Reshaping a nanobody interface against a phospholipase D-like protein

The starting design is a nanobody that lies across several strands and an adjoining loop of its target, a phospholipase D-like domain-containing protein from Bacteroidota. Every structure and binding effect described here is a computer prediction, not a measurement.

Target sequence: MAKFLNTTGVSYHLEELIKNTKDKLILISPYLQFTDRIKEHLTNLNIQKKDIRIVYRENKLHFEENNWLESQIGIRTSLCKNLHAKCYINENEAIITSMNLYEFSQQNNNEMGVYISKAL

Starting nanobody: QVQLVESGGGLVQAGGSLRLSCTASGYISSFIQVAWYRQAPGKERELVAAILLLGDTDYADSVKGRFTISRDNTKNTVSLQMDSLKPEDTAVYYCNAKRVDLREYPLLQFWGQGTQVTVSS

Computed backbone of the complex, before any changes:
């Protein structure tokens, strides 16, 4: 099933998608800036040995985010040249959106997305 | 398993137009990003235009206002309309598509074989 999301909807469902990950989480975003809340969720998943993979665009990772990611031994990161897509996926759900991960906490009212879930 | 096929290249006079098409063996709508790249002899392959699954587009500065990328899910194609062509647009043009893969590699890329565009002065 698919559901259209406005900015608030994308922010809410993205956090829930991360929290509800049972096995594998894939975050695809050209720009990365993690809120403390997102870092907490990712840290909890990493401690539980979940498979976390993050794909971002070359030269778009700020120093602070890079240091945090390097401290997360189990999180796998990859660079993708000319990446423009923003997509957040676990084993049951996906969000395709205009919103970069760092914009998760931004007050940008123009973001939108599509939430997709497996039929249960 | 995924094949991308480019078409529409050829020889054209400066100021002329060409339309490139990229067709996928699967659904073009299964890709989160489809793009056109070009490579001139002795140069690195460079991004020309990209279209995202939700319809957002982006262009290299050198082609803005002259080139238009579009997707037609009914025809299962991504096209590049090239207007006001210049000799410096001469290159092999490649279709590139990115798809999420949940197994070993989170983001797979596929390349076409390329189509030659030659712009004579």
């Amino acid at each position: 099933m698919a559901k259209f999301l406005n900015t608030t909807g994308v922010s809410y469902h993205l956090e829930e998608l991360i929290k509800n990950t049972k096995d594998k989480l894939i975050l695809i975003s050209p720009y990365l800036q993690f809120t403390d809340r997102i870092k907490e969720h990712l840290t909890n998943l990493n401690i539980q040995k979940k498979d976390i993979r993050i794909v971002y665009r070359e030269n778009k990772l700020h120093f602070e985010e890079n240091n945090w990611l390097e401290s997360q031994i189990g999180i796998r990161t990859s660079l993708c040249k000319n990446l423009h897509a923003k997509c957040y996926i676990n084993e049951n759900e996906a969000i395709i959106t205009s919103m970069n991960l760092y914009e998760f906490s931004q007050q940008n009212n123009n973001e939108m997305g599509v939430y997709i879930s497996k039929a249960l | 398993q995924v094949q991308l096929v480019e078409s529409g290249g050829g020889l054209v006079q400066a100021g002329g137009s060409l339309r490139l098409s990229c067709t996928a063996s699967g659904y073009i709508s299964s890709f989160i990003q489809v793009a056109w790249y070009r490579q001139a002899p002795g140069k690195e392959r460079e991004l020309v235009a990209a279209i995202l699954l939700l319809g957002d587009t982006d262009y290299a500065d050198s082609v803005k206002g002259r080139f238009t990328i579009s997707r037609d899910n009914t025809k299962n194609t991504v096209s590049l309309q090239m207007d006001s062509l210049k000799p410096e647009d001469t290159a092999v043009y490649y279709c590139n598509a990115k798809r999420v893969d949940l197994r070993e590699y989170p983001l797979l890329q596929f390349w076409g074989q390329g189509t030659q565009v030659t712009v004579s002065s």

Numbering is sequential along each chain, without an antibody scheme. The binder's CDR1, framework and part of CDR2 meet the target loop at N82, H84 and A85, while CDR2 also reaches the strand residues I96, T97 and V114. CDR3 covers target I26, V55, C80 and I89 and makes backbone hydrogen bonds to K24 and R53. Each trial edits the binder and is compared with the baseline, the best design so far.

Trial 1, E104→D in CDR3, is predicted to be harmless. Both residues hydrogen-bond to target R53 through their backbone, which probably explains why shortening the acidic side chain matters little. The baseline stays.

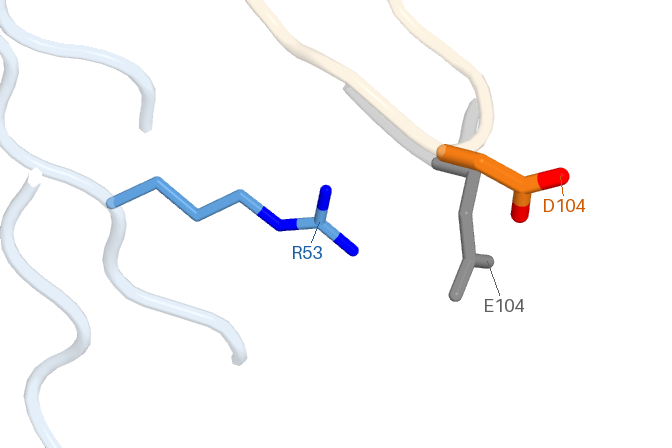
E104→D beside target R53, with the old side chain gray, the new one orange and target residues blue. Here and below, any dashes link polar atoms that lie close in one sampled model; the discussion ignores those that don't recur across predictions.

Trial 2, L102→Y in CDR3, scores far below the baseline and is dropped. Leucine packs on target I26 and I89 while its backbone bonds to K24. With tyrosine, no reliable pose emerges, perhaps because the larger, rigid ring cannot settle against these aliphatic residues.

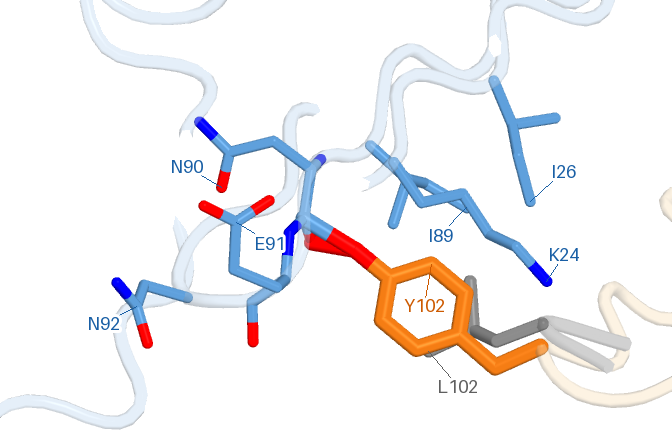
L102→Y with target K24, I26 and I89.

In trial 3, L54→G in CDR2 brings a large predicted loss. Leucine rests on target I96, T97 and V114, whereas the glycine variant cannot be placed with confidence. Removing the side chain presumably uncovers this largely hydrophobic patch and loosens the loop. L54 stays.

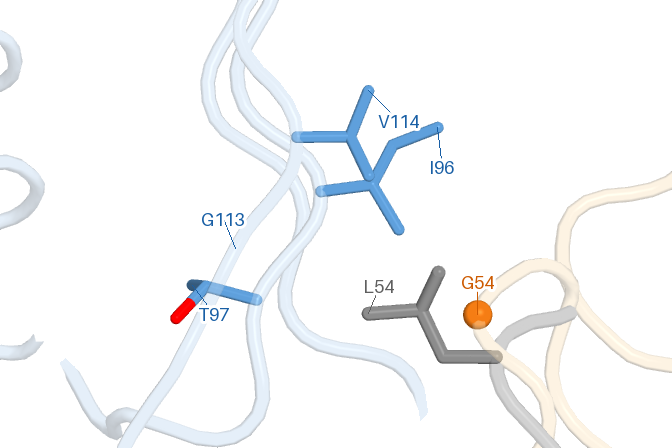
L54→G with target I96, T97 and V114.

Trial 4, L53→R in CDR2, is predicted to be very harmful. Leucine packs against target I96, and the arginine variant has no dependable pose. A long, charged side chain is likely a poor partner for this nonpolar surface, so leucine is retained.

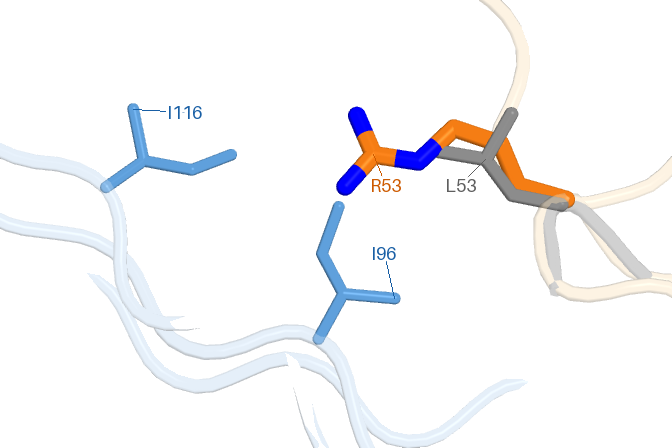
L53→R laid onto the earlier design's pose, with target I96 and I116.

Trial 5, D58→I in CDR2, yields a predicted gain. Aspartate both packs on target H84 and hydrogen-bonds to it, while isoleucine only packs. Shielding a charge from water has a cost, and the hydrogen bond may not have repaid it. I58 enters the baseline.

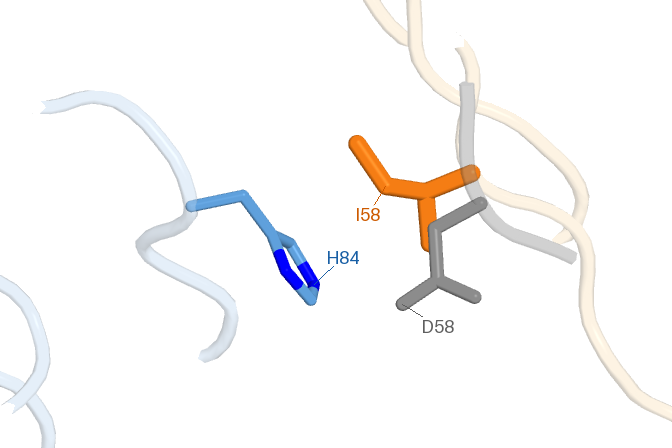
D58→I against target H84.

In trial 6, K98→L in CDR3 scores above the baseline and is carried forward. Both side chains pack on target C80. Cysteine is fairly hydrophobic, so leucine plausibly supplies the contact without bringing a charge into the interface.

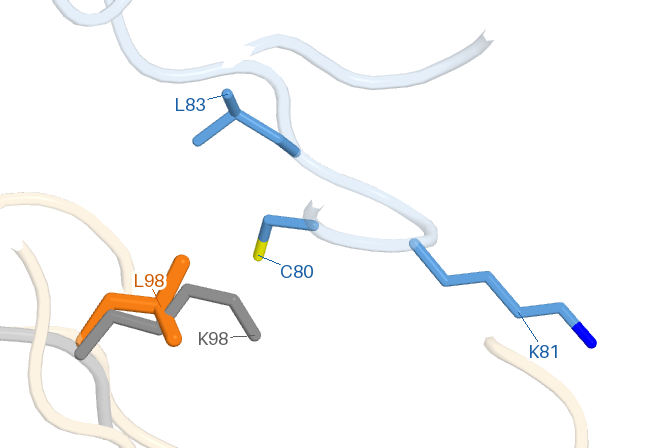
K98→L with target C80, K81 and L83.

Trial 7, I58→Y in CDR2, scores level with the baseline. Tyrosine packs on target H84 as isoleucine does. There seems to be room for an aromatic ring but no added reward, and I58 remains.

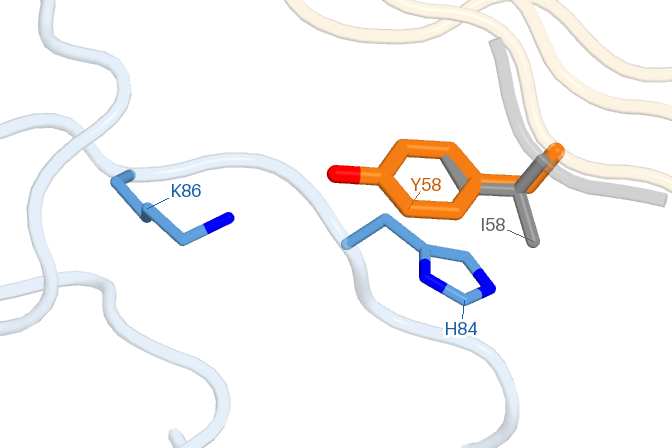
I58→Y with target H84 and K86.

For trial 8, L107→V in CDR3, the prediction is essentially unchanged. Leucine touches target C80, while valine touches I28 and V55 instead. One hydrophobic contact apparently substitutes for another, and the baseline keeps leucine.

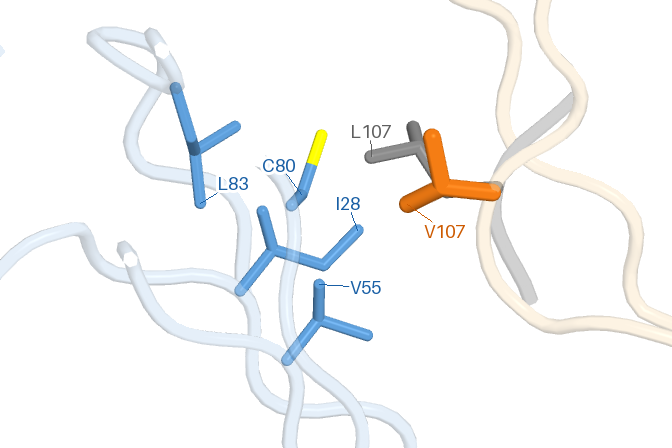
L107→V with target I28, V55 and C80.

Trial 9, Q33→D in CDR1, produces a large predicted loss and is discarded. Glutamine hydrogen-bonds to the backbone of target N82, H84 and A85; with aspartate, the pose becomes uncertain. Glutamine's amide both donates and accepts hydrogen bonds, whereas the shorter, charged aspartate only accepts, so it probably cannot satisfy this loop.

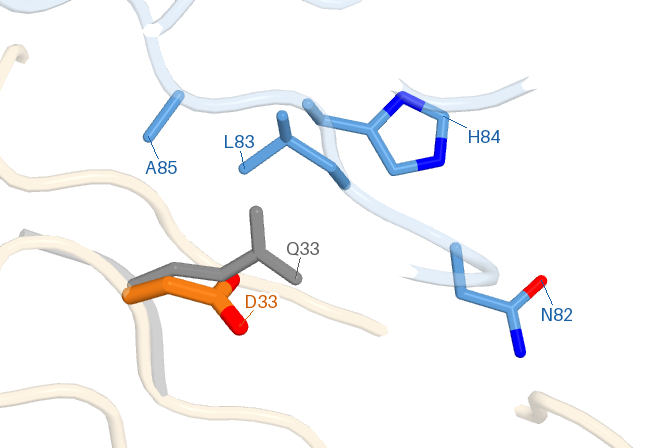
Q33→D laid onto the earlier design's pose, with target N82, L83, H84 and A85.

Trial 10, L54→I in CDR2, is predicted to be harmless. In the current baseline, leucine packs on target I96 and V114, and isoleucine packs on I96 and T97. Taken with the glycine result, this suggests that hydrophobic bulk matters more than exact branching. L54 stays.

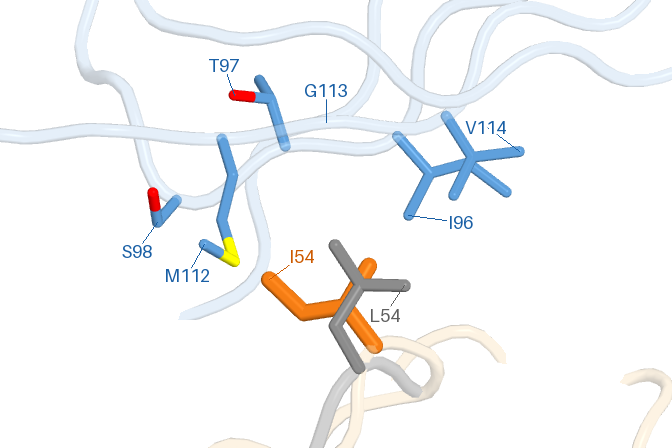
L54→I with target I96, T97 and V114.

Trial 11, P106→V in CDR3, is predicted to be helpful. Proline packs on target I26, R53 and V55, while valine keeps only R53. The backbone hydrogen bonds from binder L102 to target K24 and from binder E104 to target R53 also disappear. In exchange, binder Y105 now packs on target K24, I26 and I89. Releasing proline's backbone constraint may let the loop rearrange, so the benefit could come from the neighboring tyrosine more than from valine itself. V106 joins the baseline.

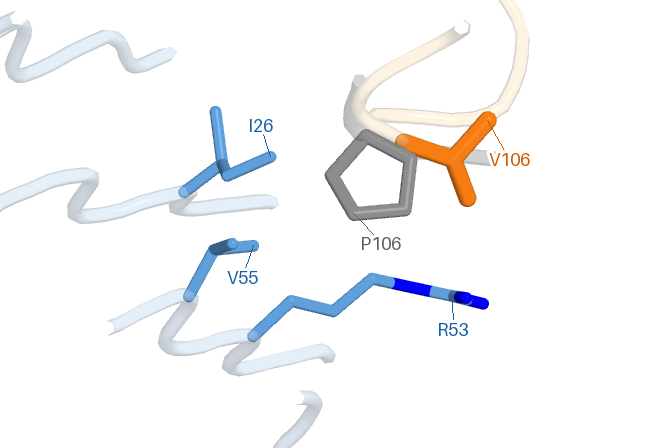
P106→V with target I26, R53 and V55.

In trial 12, V100→W in CDR3 scores far below the baseline. Tryptophan keeps valine's contact with target I89 and adds I26, but its neighbors suffer. Binder L102 leaves target I89, Y105 leaves I26, and R103 loses its backbone bond to K24. The large ring appears to crowd out the rest of the loop, and valine is kept.

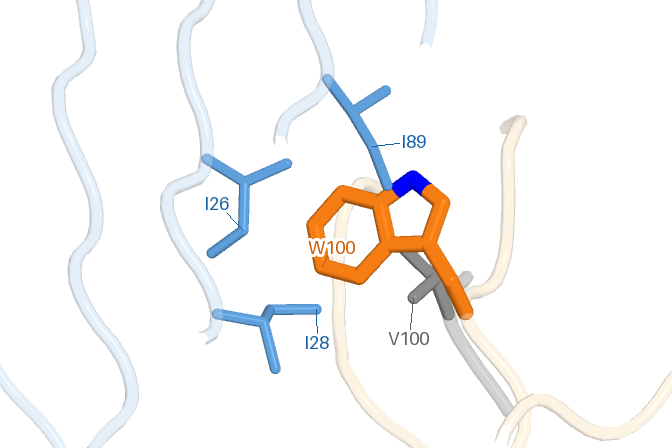
V100→W with target I26, I28 and I89.

Trial 13, D56→H in CDR2, brings neither predicted gain nor loss. Each residue only grazes target S98, so the change in chemistry probably has little to act on. The baseline stands.

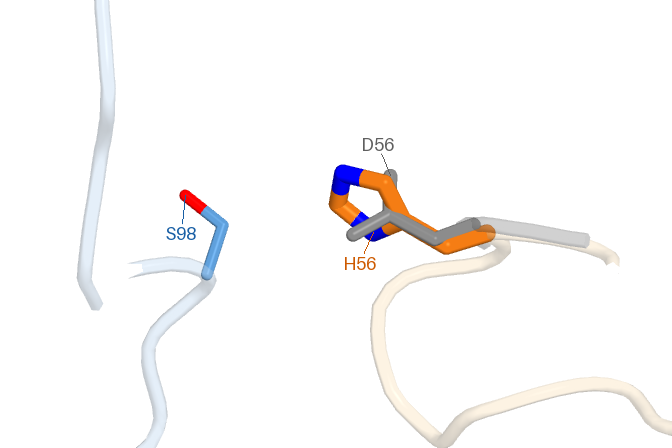
D56→H near target S98.

Trial 14, R103→Y in CDR3, scores about the same as the baseline and is not adopted. The hydrogen bond to target K24 comes from the backbone and survives, suggesting that this side chain contributes little. Binder L107 loses contact with target I28 at no evident cost.

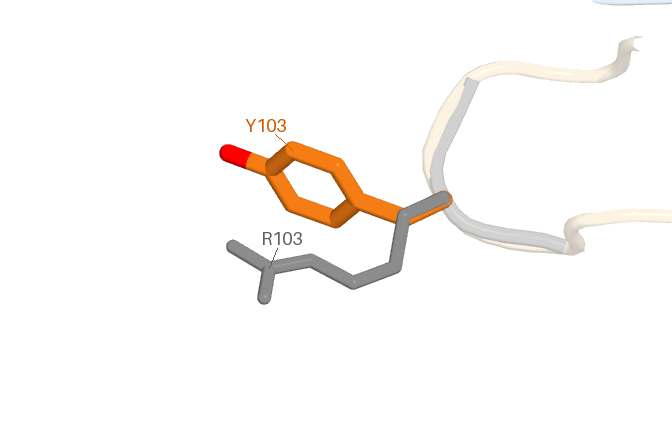
R103→Y, with no target residue close enough to be drawn.

Trial 15, I58→L in CDR2, is predicted to be neutral, so I58 stays. Leucine also packs on target H84. Isoleucine, tyrosine and leucine all fare alike, which suggests that trading aspartate for an uncharged packing surface matters more than a particular shape.

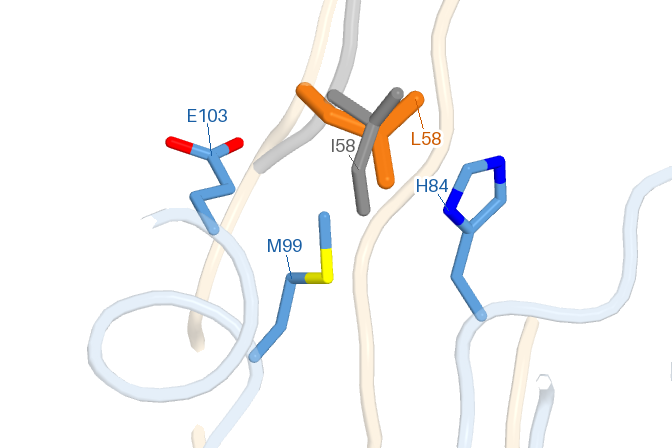
I58→L with target H84, M99 and E103.

The best design is therefore D58→I + K98→L + P106→V. It scores far above the start, and its interface is predicted with confidence. In it, binder Y105 lies along target K24, L25, I26, I89 and N90 and hydrogen-bonds to the backbone of N90 and E91.

Final nanobody: QVQLVESGGGLVQAGGSLRLSCTASGYISSFIQVAWYRQAPGKERELVAAILLLGDTIYADSVKGRFTISRDNTKNTVSLQMDSLKPEDTAVYYCNALRVDLREYVLLQFWGQGTQVTVSS

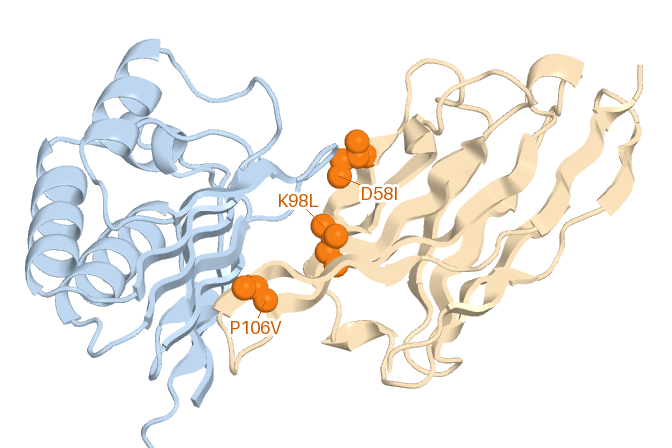
The final complex, with the target pale blue, the binder pale orange and side chains that differ from the start as orange spheres.

Against this target, the predictions favor well-fitted hydrophobic packing around a polar anchor. That anchor is binder Q33, bonded to the target loop backbone, with binder Y37 bonded to target N82 alongside it. Binder positions 53 and 54 favor aliphatic bulk against target I96, position 58 an uncharged packing residue against H84, and position 98 leucine over lysine against C80. In CDR3, they favor modest aliphatic residues at 100, 102 and 107, and valine over proline at 106, with Y105 lying on the target strands. Positions 56, 103 and 104 tolerate the edits tried. The changes to avoid are aspartate at 33, arginine at 53, loss of the side chain at 54, and bulky aromatic rings at 100 or 102.